The target is UPF0412 protein YaaI from Salmonella typhimurium.

Target sequence: NDHKILGVIAMPRNETNDLTLKIPVCRIVKRIQLTADHGDIELSGASVYFKTARSASQSLNVPSSIKEGQTTGWININSDNDNKRCVSKITFSGHTVNSSDMARLKVIGDD

Starting antibody Fv, numbered sequentially along each chain: VH: EVQLVQSGAEVKKPGASVKVSCKASGYTSTLYVMHWVRQAPGQGLEWIGGIIAIFGEPFYRRKFQGRVTMTADTSTSTVYMELSSLRSEDTAVYYCARAKDQASWYFEYWGQGTLVTVSS VL: DVQVTQSPSSLSASVGDRVTITCRSSQSLEDSGGDNYLSWYLHKPGKAPQLLIYEASNRASGVPDRFSGSGSGTDFTLTISSLQPEDFATYYCQQDYDFPWTFGQGTKVEIK

Computed backbone of the complex, before any changes:
């Protein structure tokens, strides 16, 4: 398995929209997993954006809750069958639950 | 509010190494990527590399690959940049810098700068 | 690598003048969401660079209203609507669209 950490997002305790993880190189990301650390995370949405202005951004089907220490199942990035697109950024909306600090949303990619 | 405090000026001979520190303070100080940017006398700004401090994962501009090492000590909220095989053209002010948020690559917070002078 | 090129390389202006500096990218810096990955900095000798504008048009915290950014795609402009004595500095644009991050060569603004 060649899984890569794409980044980490500190989740505020108040609901916050469009917390952004930029992807620094042109990378075809087929799917992602999310892990919560230092607290529980509630997500209200996520979207993926691409490096071409002609591609529409897309909603990601993320779970509404991730408990500390849990990793989600794979969440597919929408790609037409043989068309793979470079991801420019992924945004998340949500907040930290059950912690006095900000939980960390670790984003793991598979290409 | 984030503050970045760097170690003091250094004078080195060609062929030596230098290690510059950058101590961060403030909210979520180790969750973000710390970057290093330098400016040689009479030149513009040049990005060197960065490190995802919480994971200890560095990434370097190709020009510096093999000569630079970035490390992080999350217990002291300190990031280090070591540049080896120094040459006179490495004389510069070295800055640590980080973005406003955890995944942006523009730099809102900067250290005060560390002058590194390489002379024989 | 993505290259960004500034124009002019230097200029002289009087207090109160409107100053424009352009930055042109070798490729589009705009993503599918319409965000443009271009920032502007002010840099004075002996001081750290100061972020002025991020994502083409957003002023950083504490930056005076006389500074504004505009543009999209490959062409971007920094405007100082009424130049003040403290605005004497070198200005840099920077792209954060693709690795490695690159800066323009700088524009030195001198007060007459």
């Amino acid at each position: 398995n060649d899984h890569k950490i794409l980044g980490v997002i500190a989740m505020p305790r108040n609901e916050t929209n469009d917390l952004t993880l930029k992807i620094p190189v042109c990378r075809i990301v087929k799917r992602i997993q999310l892990t919560a650390d230092h607290g529980d995370i509630e997500l209200s949405g996520a979207s993926v954006y691409f490096k071409t202005a002609r591609s529409a951004s897309q909603s990601l089907n993320v779970p509404s809750s991730i408990k500390e220490g849990q990793t989600t199942g794979w969440i597919n990035i929408n790609s037409d069958n043989d068309n793979k697109r470079c991801v420019s950024k992924i945004t998340f909306s949500g907040h930290t639950v059950n912690s006095s600090d900000m939980a960390r949303l670790k984003v793991i990619g598979d290409d | 509010e984030v503050q970045l405090v760097q170690s003091g000026a250094e004078v080195k001979k060609p062929g030596a190494s230098v290690k510059v520190s950058c101590k961060a303070s403030g909210y979520t100080s180790t969750l973000y990527v710390m970057h290093w940017v330098r400016q040689a006398p009479g030149q513009g700004l040049e990005w060197i590399g960065g490190i995802i401090a919480i994971f200890g994962e560095p990434f370097y501009r190709r020009k510096f690959q093999g000569r630079v090492t970035m490390t992080a000590d999350t217990s002291t909220s300190t990031v280090y940049m070591e540049l080896s095989s120094l040459r006179s053209e490495d004389t510069a002010v070295y800055y640590c810098a980080r973005a406003k948020d955890q995944a942006s690559w523009y730099f809102e917070y900067w250290g005060q700068g560390t002058l590194v002078t390489v002379s024989s | 690598d993505v290259q960004v090129t500034q124009s002019p390389s230097s200029l002289s202006a009087s207090v109160g003048d409107r100053v424009t500096i352009t930055c042109r990218s070798s490729q589009s810096l705009e993503d599918s969401g319409g965000d443009n990955y271009l920032s502007w900095y002010l840099h004075k000798p002996g001081k750290a660079p100061q972020l002025l504008i991020y994502e083409a048009s957003n002023r950083a915290s504490g930056v005076p209203d006389r500074f504004s950014g505009s543009g999209s795609g490959t062409d971007f402009t920094l405007t100082i609507s009424s130049l003040q004595p403290e605005d004497f500095a070198t200005y840099y644009c920077q792209q954060d669209y693709d690795f490695p991050w690159t800066f323009g060569q700088g524009t030195k603004v001198e007060i007459k």

Every structure and effect described here is a prediction, and none rests on a binding measurement.

## Trial 1: CDR-H2, H3 and L3

The replacements are VH Phe55 to Ile, VH Glu108 to Ala and VL Trp101 to Tyr. Computed binding goes up sharply. The starting antibody cannot be placed reliably on the target, whereas this one can. VH Ile55 grazes target Ile5 and Val8, VL Tyr101 rests against target Pro24, and VH Ala108 makes no lasting contact. With no earlier contacts to compare, the credit cannot be divided. This design becomes the current lead.

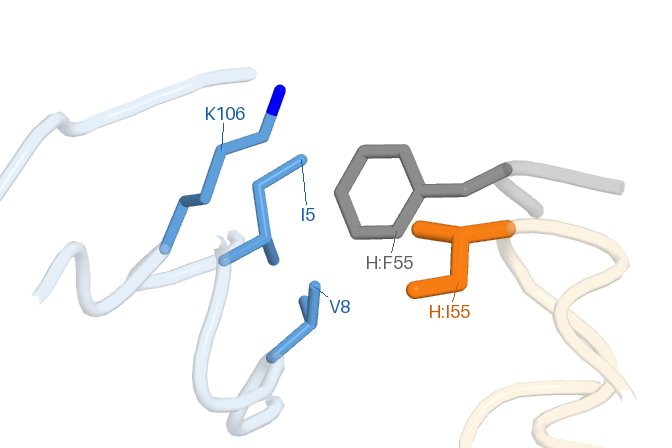
VH Phe55 to Ile, with the old side chain in gray, the new one in orange, and target Ile5, Val8 and Lys106 in blue. Here and below, any dashes link polar atoms that lie close in one sampled model; the discussion ignores those that don't recur across predictions.

## Trial 2: CDR-H1, H3 and L3

Together, VH Leu31 to Gly, VH Trp105 to Leu and VL Tyr101 to Trp are computed to be unfavorable. VH Leu31 lies against target Ala10, while glycine, lacking a side chain, only brushes target Val8. VH Leu105 keeps target Lys22 and adds Pro24, which VL Trp101 also touches. Elsewhere, VL Ser32 loses target Phe50 and Thr52. The losses seem to outweigh new contacts from CDR-H2.

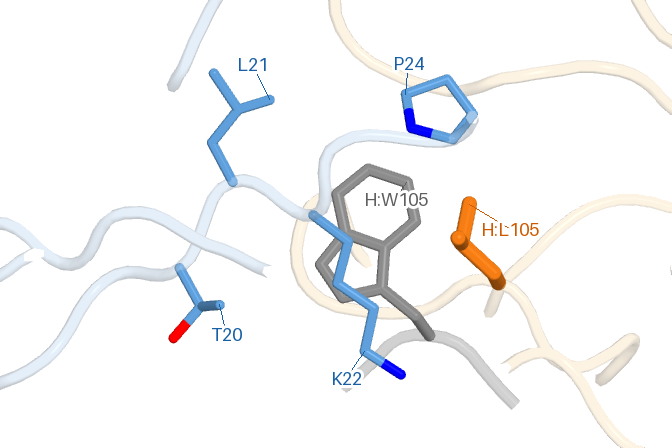
VH Trp105 to Leu beside target Thr20, Leu21, Lys22 and Pro24.

## Trial 3: CDR-H2, H3 and L1

With VH Glu57 to Asp, VH Gln102 to Thr and VL Tyr37 to Glu, computed binding goes down steeply. In the current lead, VH Gln102 hydrogen-bonds to the target backbone at Ala10 and Thr20, VL Tyr37 leans on target Lys22, and VH Glu57 has no stable partner. The variant yields no trustworthy complex, so its contacts cannot show which change matters.

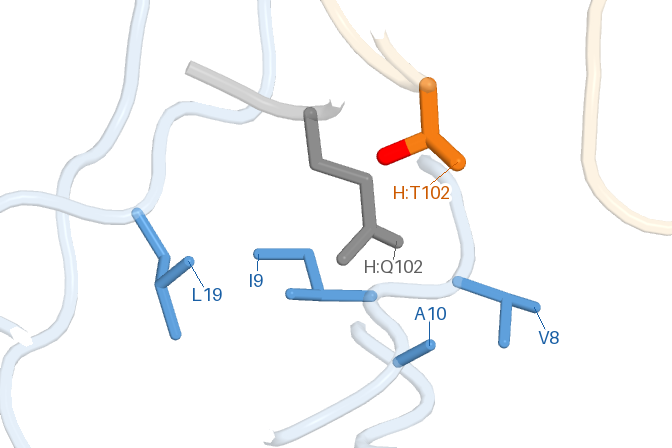
VH Gln102 to Thr near target Val8, Ile9, Ala10 and Leu19.

## Trial 4: CDR-H2, H3 and L3

This trial combines VH Ala53 to Ser, VH Trp105 to Tyr and VL Tyr101 to Trp, and computed binding goes down. Neither residue at VH position 53 engages the target. VH Tyr105 keeps target Lys22 and joins VL Trp101 on target Pro24, but VL Phe99 leaves that proline, and VL Ser32 again loses target Phe50 and Thr52. Trial 2 shares the bulkier VL Trp101, which makes it a suspect, although it is never tested alone.

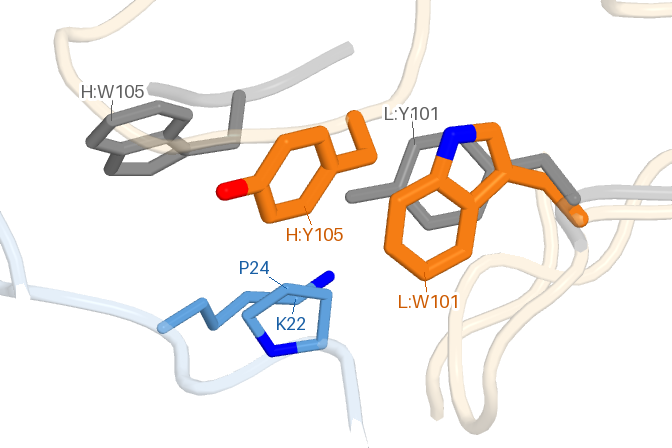
VH Trp105 to Tyr and VL Tyr101 to Trp at target Lys22 and Pro24, with the old binder overlaid on the new pose.

## Trial 5: CDR-H1 and H3

VH Thr30 to Asp, VH Leu31 to Glu and VH Trp105 to Leu are computed to be strongly favorable as a set. VH Thr30 has no regular partner and VH Leu31 touches only target Ala10, but the acids replacing them form salt bridges with target Arg104. VH Glu31 also lies along target Val8, Ile9 and Ala10. VH Leu105 extends the old contact with target Lys22 to Ile23 and Pro24.

The antibody shifts, and VH Gln102 trades its hydrogen bond at target Ala10 for bonds to the backbone of Val8 and Lys22. Pairing carboxylates with the positive arginine plausibly helps, though the leucine may contribute too. All three replacements enter the current lead.

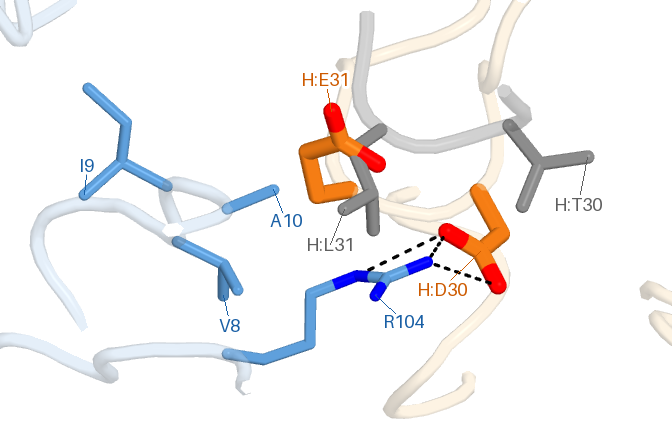
VH Leu31 to Glu and VH Thr30 to Asp with target Val8, Ile9, Ala10 and Arg104.

## Trial 6: VH position 28

On its own, VH Thr28 to Ile is computed to be unfavorable. Neither side chain holds on to the target, yet the antibody moves. VH Asp30 loses its salt bridge to target Arg104 and VH Glu31 leaves target Ile9 and Ala10, while new contacts form at target Pro24 and Arg27. Local contacts do not explain the movement.

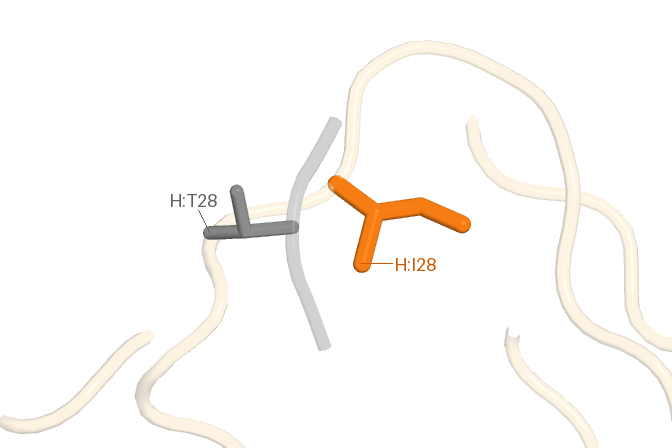
VH Thr28 to Ile, with the old binder overlaid on the new pose and no target residue near enough to draw.

## Trial 7: CDR-H1 and L3

After VH Asp30 to Thr, VH Glu31 to Ile and VL Asp98 to Asn, computed binding goes down. The neutral VH residues cannot form salt bridges with target Arg104, and neither finds another partner in the shifted complex. VL Asn98 retains the hydrogen bond to the backbone of target Cys26 but loses the packing against Val25 and Cys26. The result fits a role for the CDR-H1 acids without isolating it.

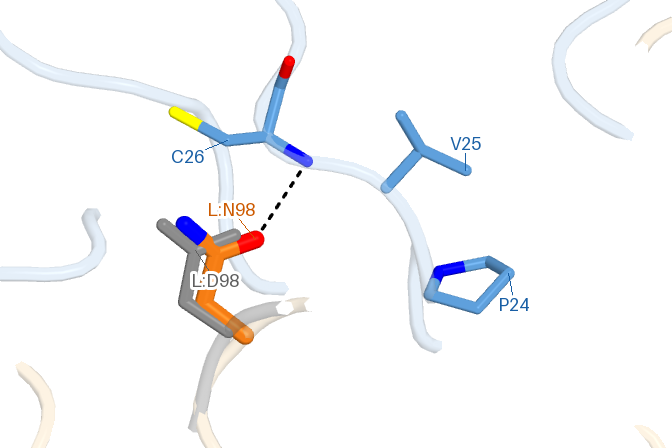
VL Asp98 to Asn by target Pro24, Val25 and Cys26, with the old binder overlaid on the new pose.

## Trial 8: CDR-H1, H2 and L1

The replacements are VH Glu31 to Gly, VH Ile55 to Leu and VL Tyr37 to Asp. Computed binding probably goes down. VH Gly31 makes a backbone hydrogen bond with target Val8, but the antibody repositions and the CDR-H1 salt bridges to target Arg104 disappear, which may be the main cost. VH Leu55 still covers target Ile5 and Val8 and adds Gly7. VL Asp37 exchanges the tyrosine's packing on target Lys22 and Lys51 for a salt bridge with Lys22. The current lead stands.

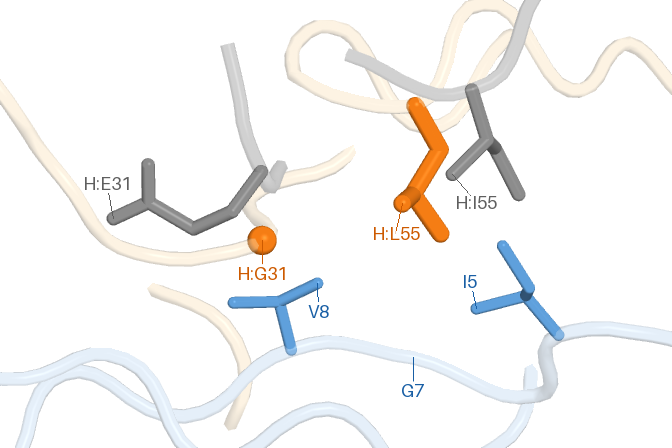
VH Ile55 to Leu and VH Glu31 to Gly at target Ile5, Gly7 and Val8, with the old binder overlaid on the new pose.

## Trial 9: CDR-H2, H3 and L3

The combination of VH Glu57 to Ala, VH Ser104 to Trp and VL Phe99 to Val is computed to be strongly unfavorable. VH Ala57 no longer reaches target Ile5, and VH Trp104 loses even the serine's faint contact with target Lys22. VL Val99 only skims target Pro24 and Val25, where the phenyl ring packs. The antibody also moves, separating VH Asp30 from target Arg104, so the cost may be spread across the interface.

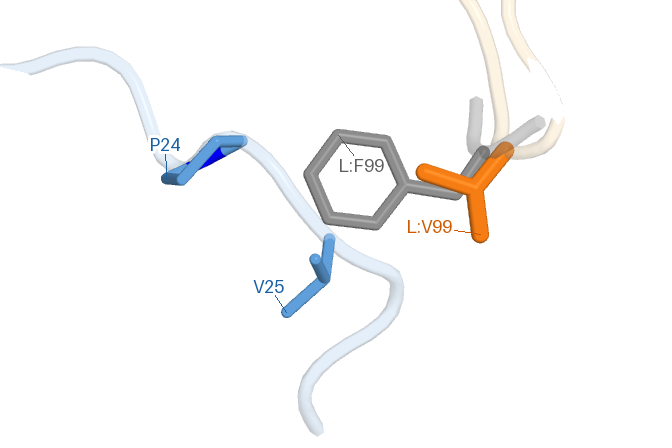
VL Phe99 to Val at target Pro24 and Val25, with the old binder overlaid on the new pose.

## Trial 10: VH position 105

VH Leu105 to Val is the only replacement, and computed binding goes down sharply. Leucine spans target Lys22, Ile23 and Pro24, whereas with valine no dependable arrangement emerges. Both are hydrophobic, but valine is shorter and branches nearer the backbone, which suggests that this position needs reach.

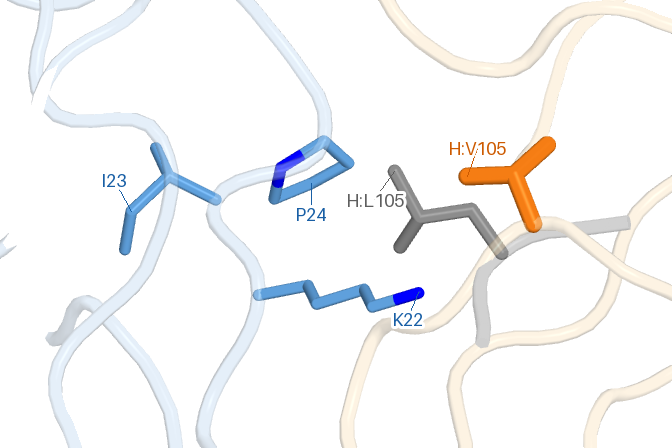
VH Leu105 to Val next to target Lys22, Ile23 and Pro24.

## Trial 11: VL position 32

With VL Ser32 to Trp, computed binding goes up slightly. The serine hydrogen-bonds to the backbone of target Phe50 and Lys51. Tryptophan holds these through its own backbone, lies along the target loop from Ala53 through Ala56, and hydrogen-bonds to the backbone of target Ser55. The broad indole ring covers more of the loop, a likely source of the small gain. VL Trp32 joins the current lead.

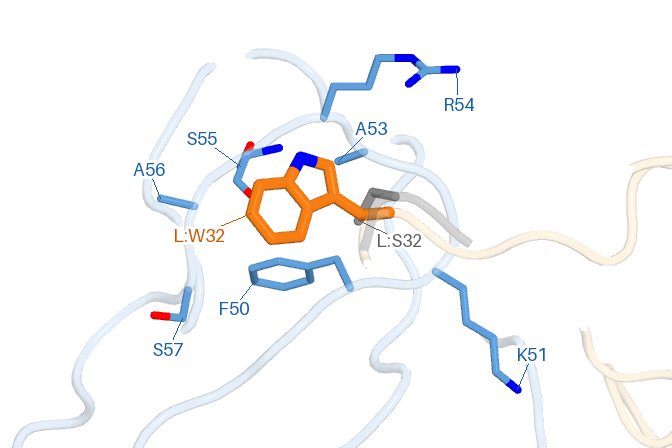
VL Ser32 to Trp with target Phe50, Lys51 and Ala53 through Ser57.

## Trial 12: CDR-H3 and L1

VH Gln102 to Thr, VL Trp32 to Ser and VL Tyr37 to Glu leave computed binding about level. In a shifted complex, VH Thr102 keeps target Ile9, Leu21 and Lys22, and hydrogen-bonds to the backbone of Thr20 instead of Val8. VL Ser32 covers less of the target loop, while VL Glu37 swaps packing for a salt bridge with target Lys22.

Two of these replacements also appear in trial 3, so the steep drop there may reflect VH Asp57 or the different surrounding sequence. The current lead is retained.

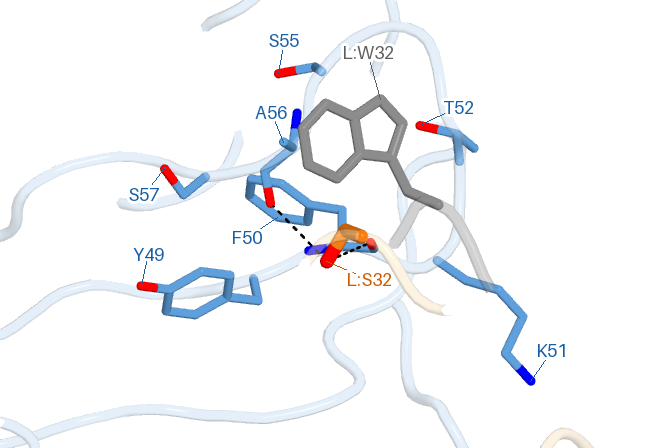
VL Trp32 to Ser with target Tyr49 through Thr52 and Ser55 through Ser57.

## Trial 13: CDR-H2 and L1

This trial brings VH Ile54 to Gln, VL Asp31 to Gln and VL Trp32 to Gly. Computed binding goes down by a wide margin. In the current lead, VH Ile54 sits against target His38 and Arg104, VL Asp31 against target Lys51, and VL Trp32 along the adjoining target loop. The variant has no reliable placement, perhaps because separate parts of the interface are disturbed at once.

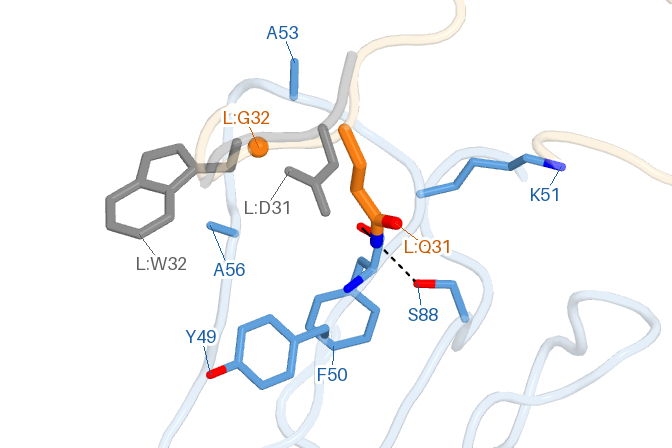
VL Trp32 to Gly and VL Asp31 to Gln near target Phe50, Lys51, Ala53, Ala56 and Ser88, with the old binder overlaid on the new pose.

## Trial 14: CDR-H1, L1 and L3

Taken together, VH Glu31 to Ser, VL Trp32 to Gln and VL Phe99 to Gln are computed to be highly unfavorable. Each new residue hydrogen-bonds to the target backbone: VH Ser31 at Val8, VL Gln32 along the loop around Ala53, and VL Gln99 at Pro24. However, the antibody shifts, the salt bridges to target Arg104 break, and the aromatic packing of VL Trp32 and VL Phe99 is gone. The hydrogen bonds apparently do not compensate, perhaps because polar groups must give up water to form them.

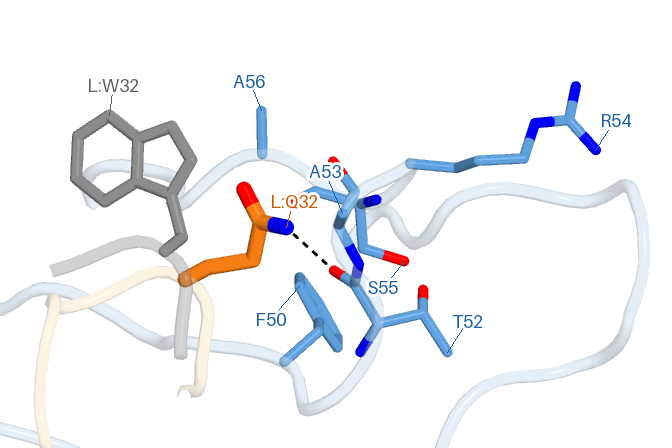
VL Trp32 to Gln at target Phe50 and Thr52 through Ala56, with the old binder overlaid on the new pose.

## Trial 15: VL position 99

Tested alone, VL Phe99 to Val is computed to be slightly unfavorable. The smaller side chain keeps target Val25 but loses Pro24, and VH Leu105 also leaves that proline. VH Phe59 gains contact with target Pro24 and Val25, which may soften the loss. The much larger drop in trial 9 therefore probably involves its other replacements, although the current lead has changed since then. VL Phe99 stays.

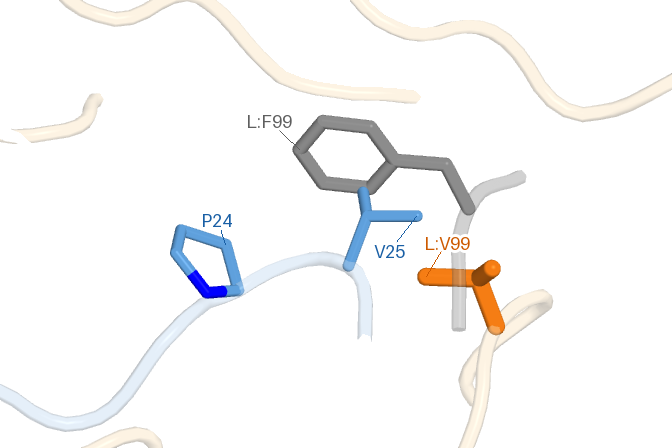
VL Phe99 to Val beside target Pro24 and Val25.

## The resulting design

The best design comes from trial 11, and its computed binding is far above that of the start. It carries VH Asp30, Glu31, Ile55, Leu105 and Ala108, with VL Trp32 and Tyr101.

Final sequence: VH: EVQLVQSGAEVKKPGASVKVSCKASGYTSDEYVMHWVRQAPGQGLEWIGGIIAIIGEPFYRRKFQGRVTMTADTSTSTVYMELSSLRSEDTAVYYCARAKDQASLYFAYWGQGTLVTVSS VL: DVQVTQSPSSLSASVGDRVTITCRSSQSLEDWGGDNYLSWYLHKPGKAPQLLIYEASNRASGVPDRFSGSGSGTDFTLTISSLQPEDFATYYCQQDYDFPYTFGQGTKVEIK

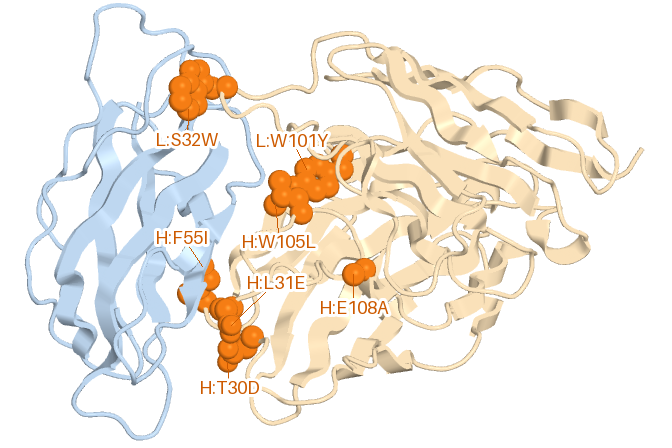
The whole final complex, with the target in pale blue, the binder in pale orange and side chains that differ from the start as orange spheres.

## What the predictions favor

The predictions favor acids facing the target's positive charges: VH Asp30 and Glu31 at target Arg104, and the unvaried VL Asp35 and Glu55 at target Lys22. Aliphatic side chains suit the target strand bearing Ile5 and Val8, which VH Ile52 and Ile55 cover between them. At VH position 102, a polar residue that packs and bonds to the target backbone fits, whether glutamine or, in one combination, threonine.

Around target Pro24 and Val25, single replacements support leucine over valine at VH position 105 strongly, and phenylalanine over valine at VL position 99 slightly. VL Asp98 and Tyr101 add hydrogen bonds to the backbone of that loop. Along target Ala53 through Ala56, the large ring of VL Trp32 brings a modest predicted gain.

The predictions argue against shortening VH Leu105 and against isoleucine at VH position 28. Less directly, since the evidence comes from combined replacements, they also disfavor tryptophan at VL position 101 and removal of the acids that face target Arg104.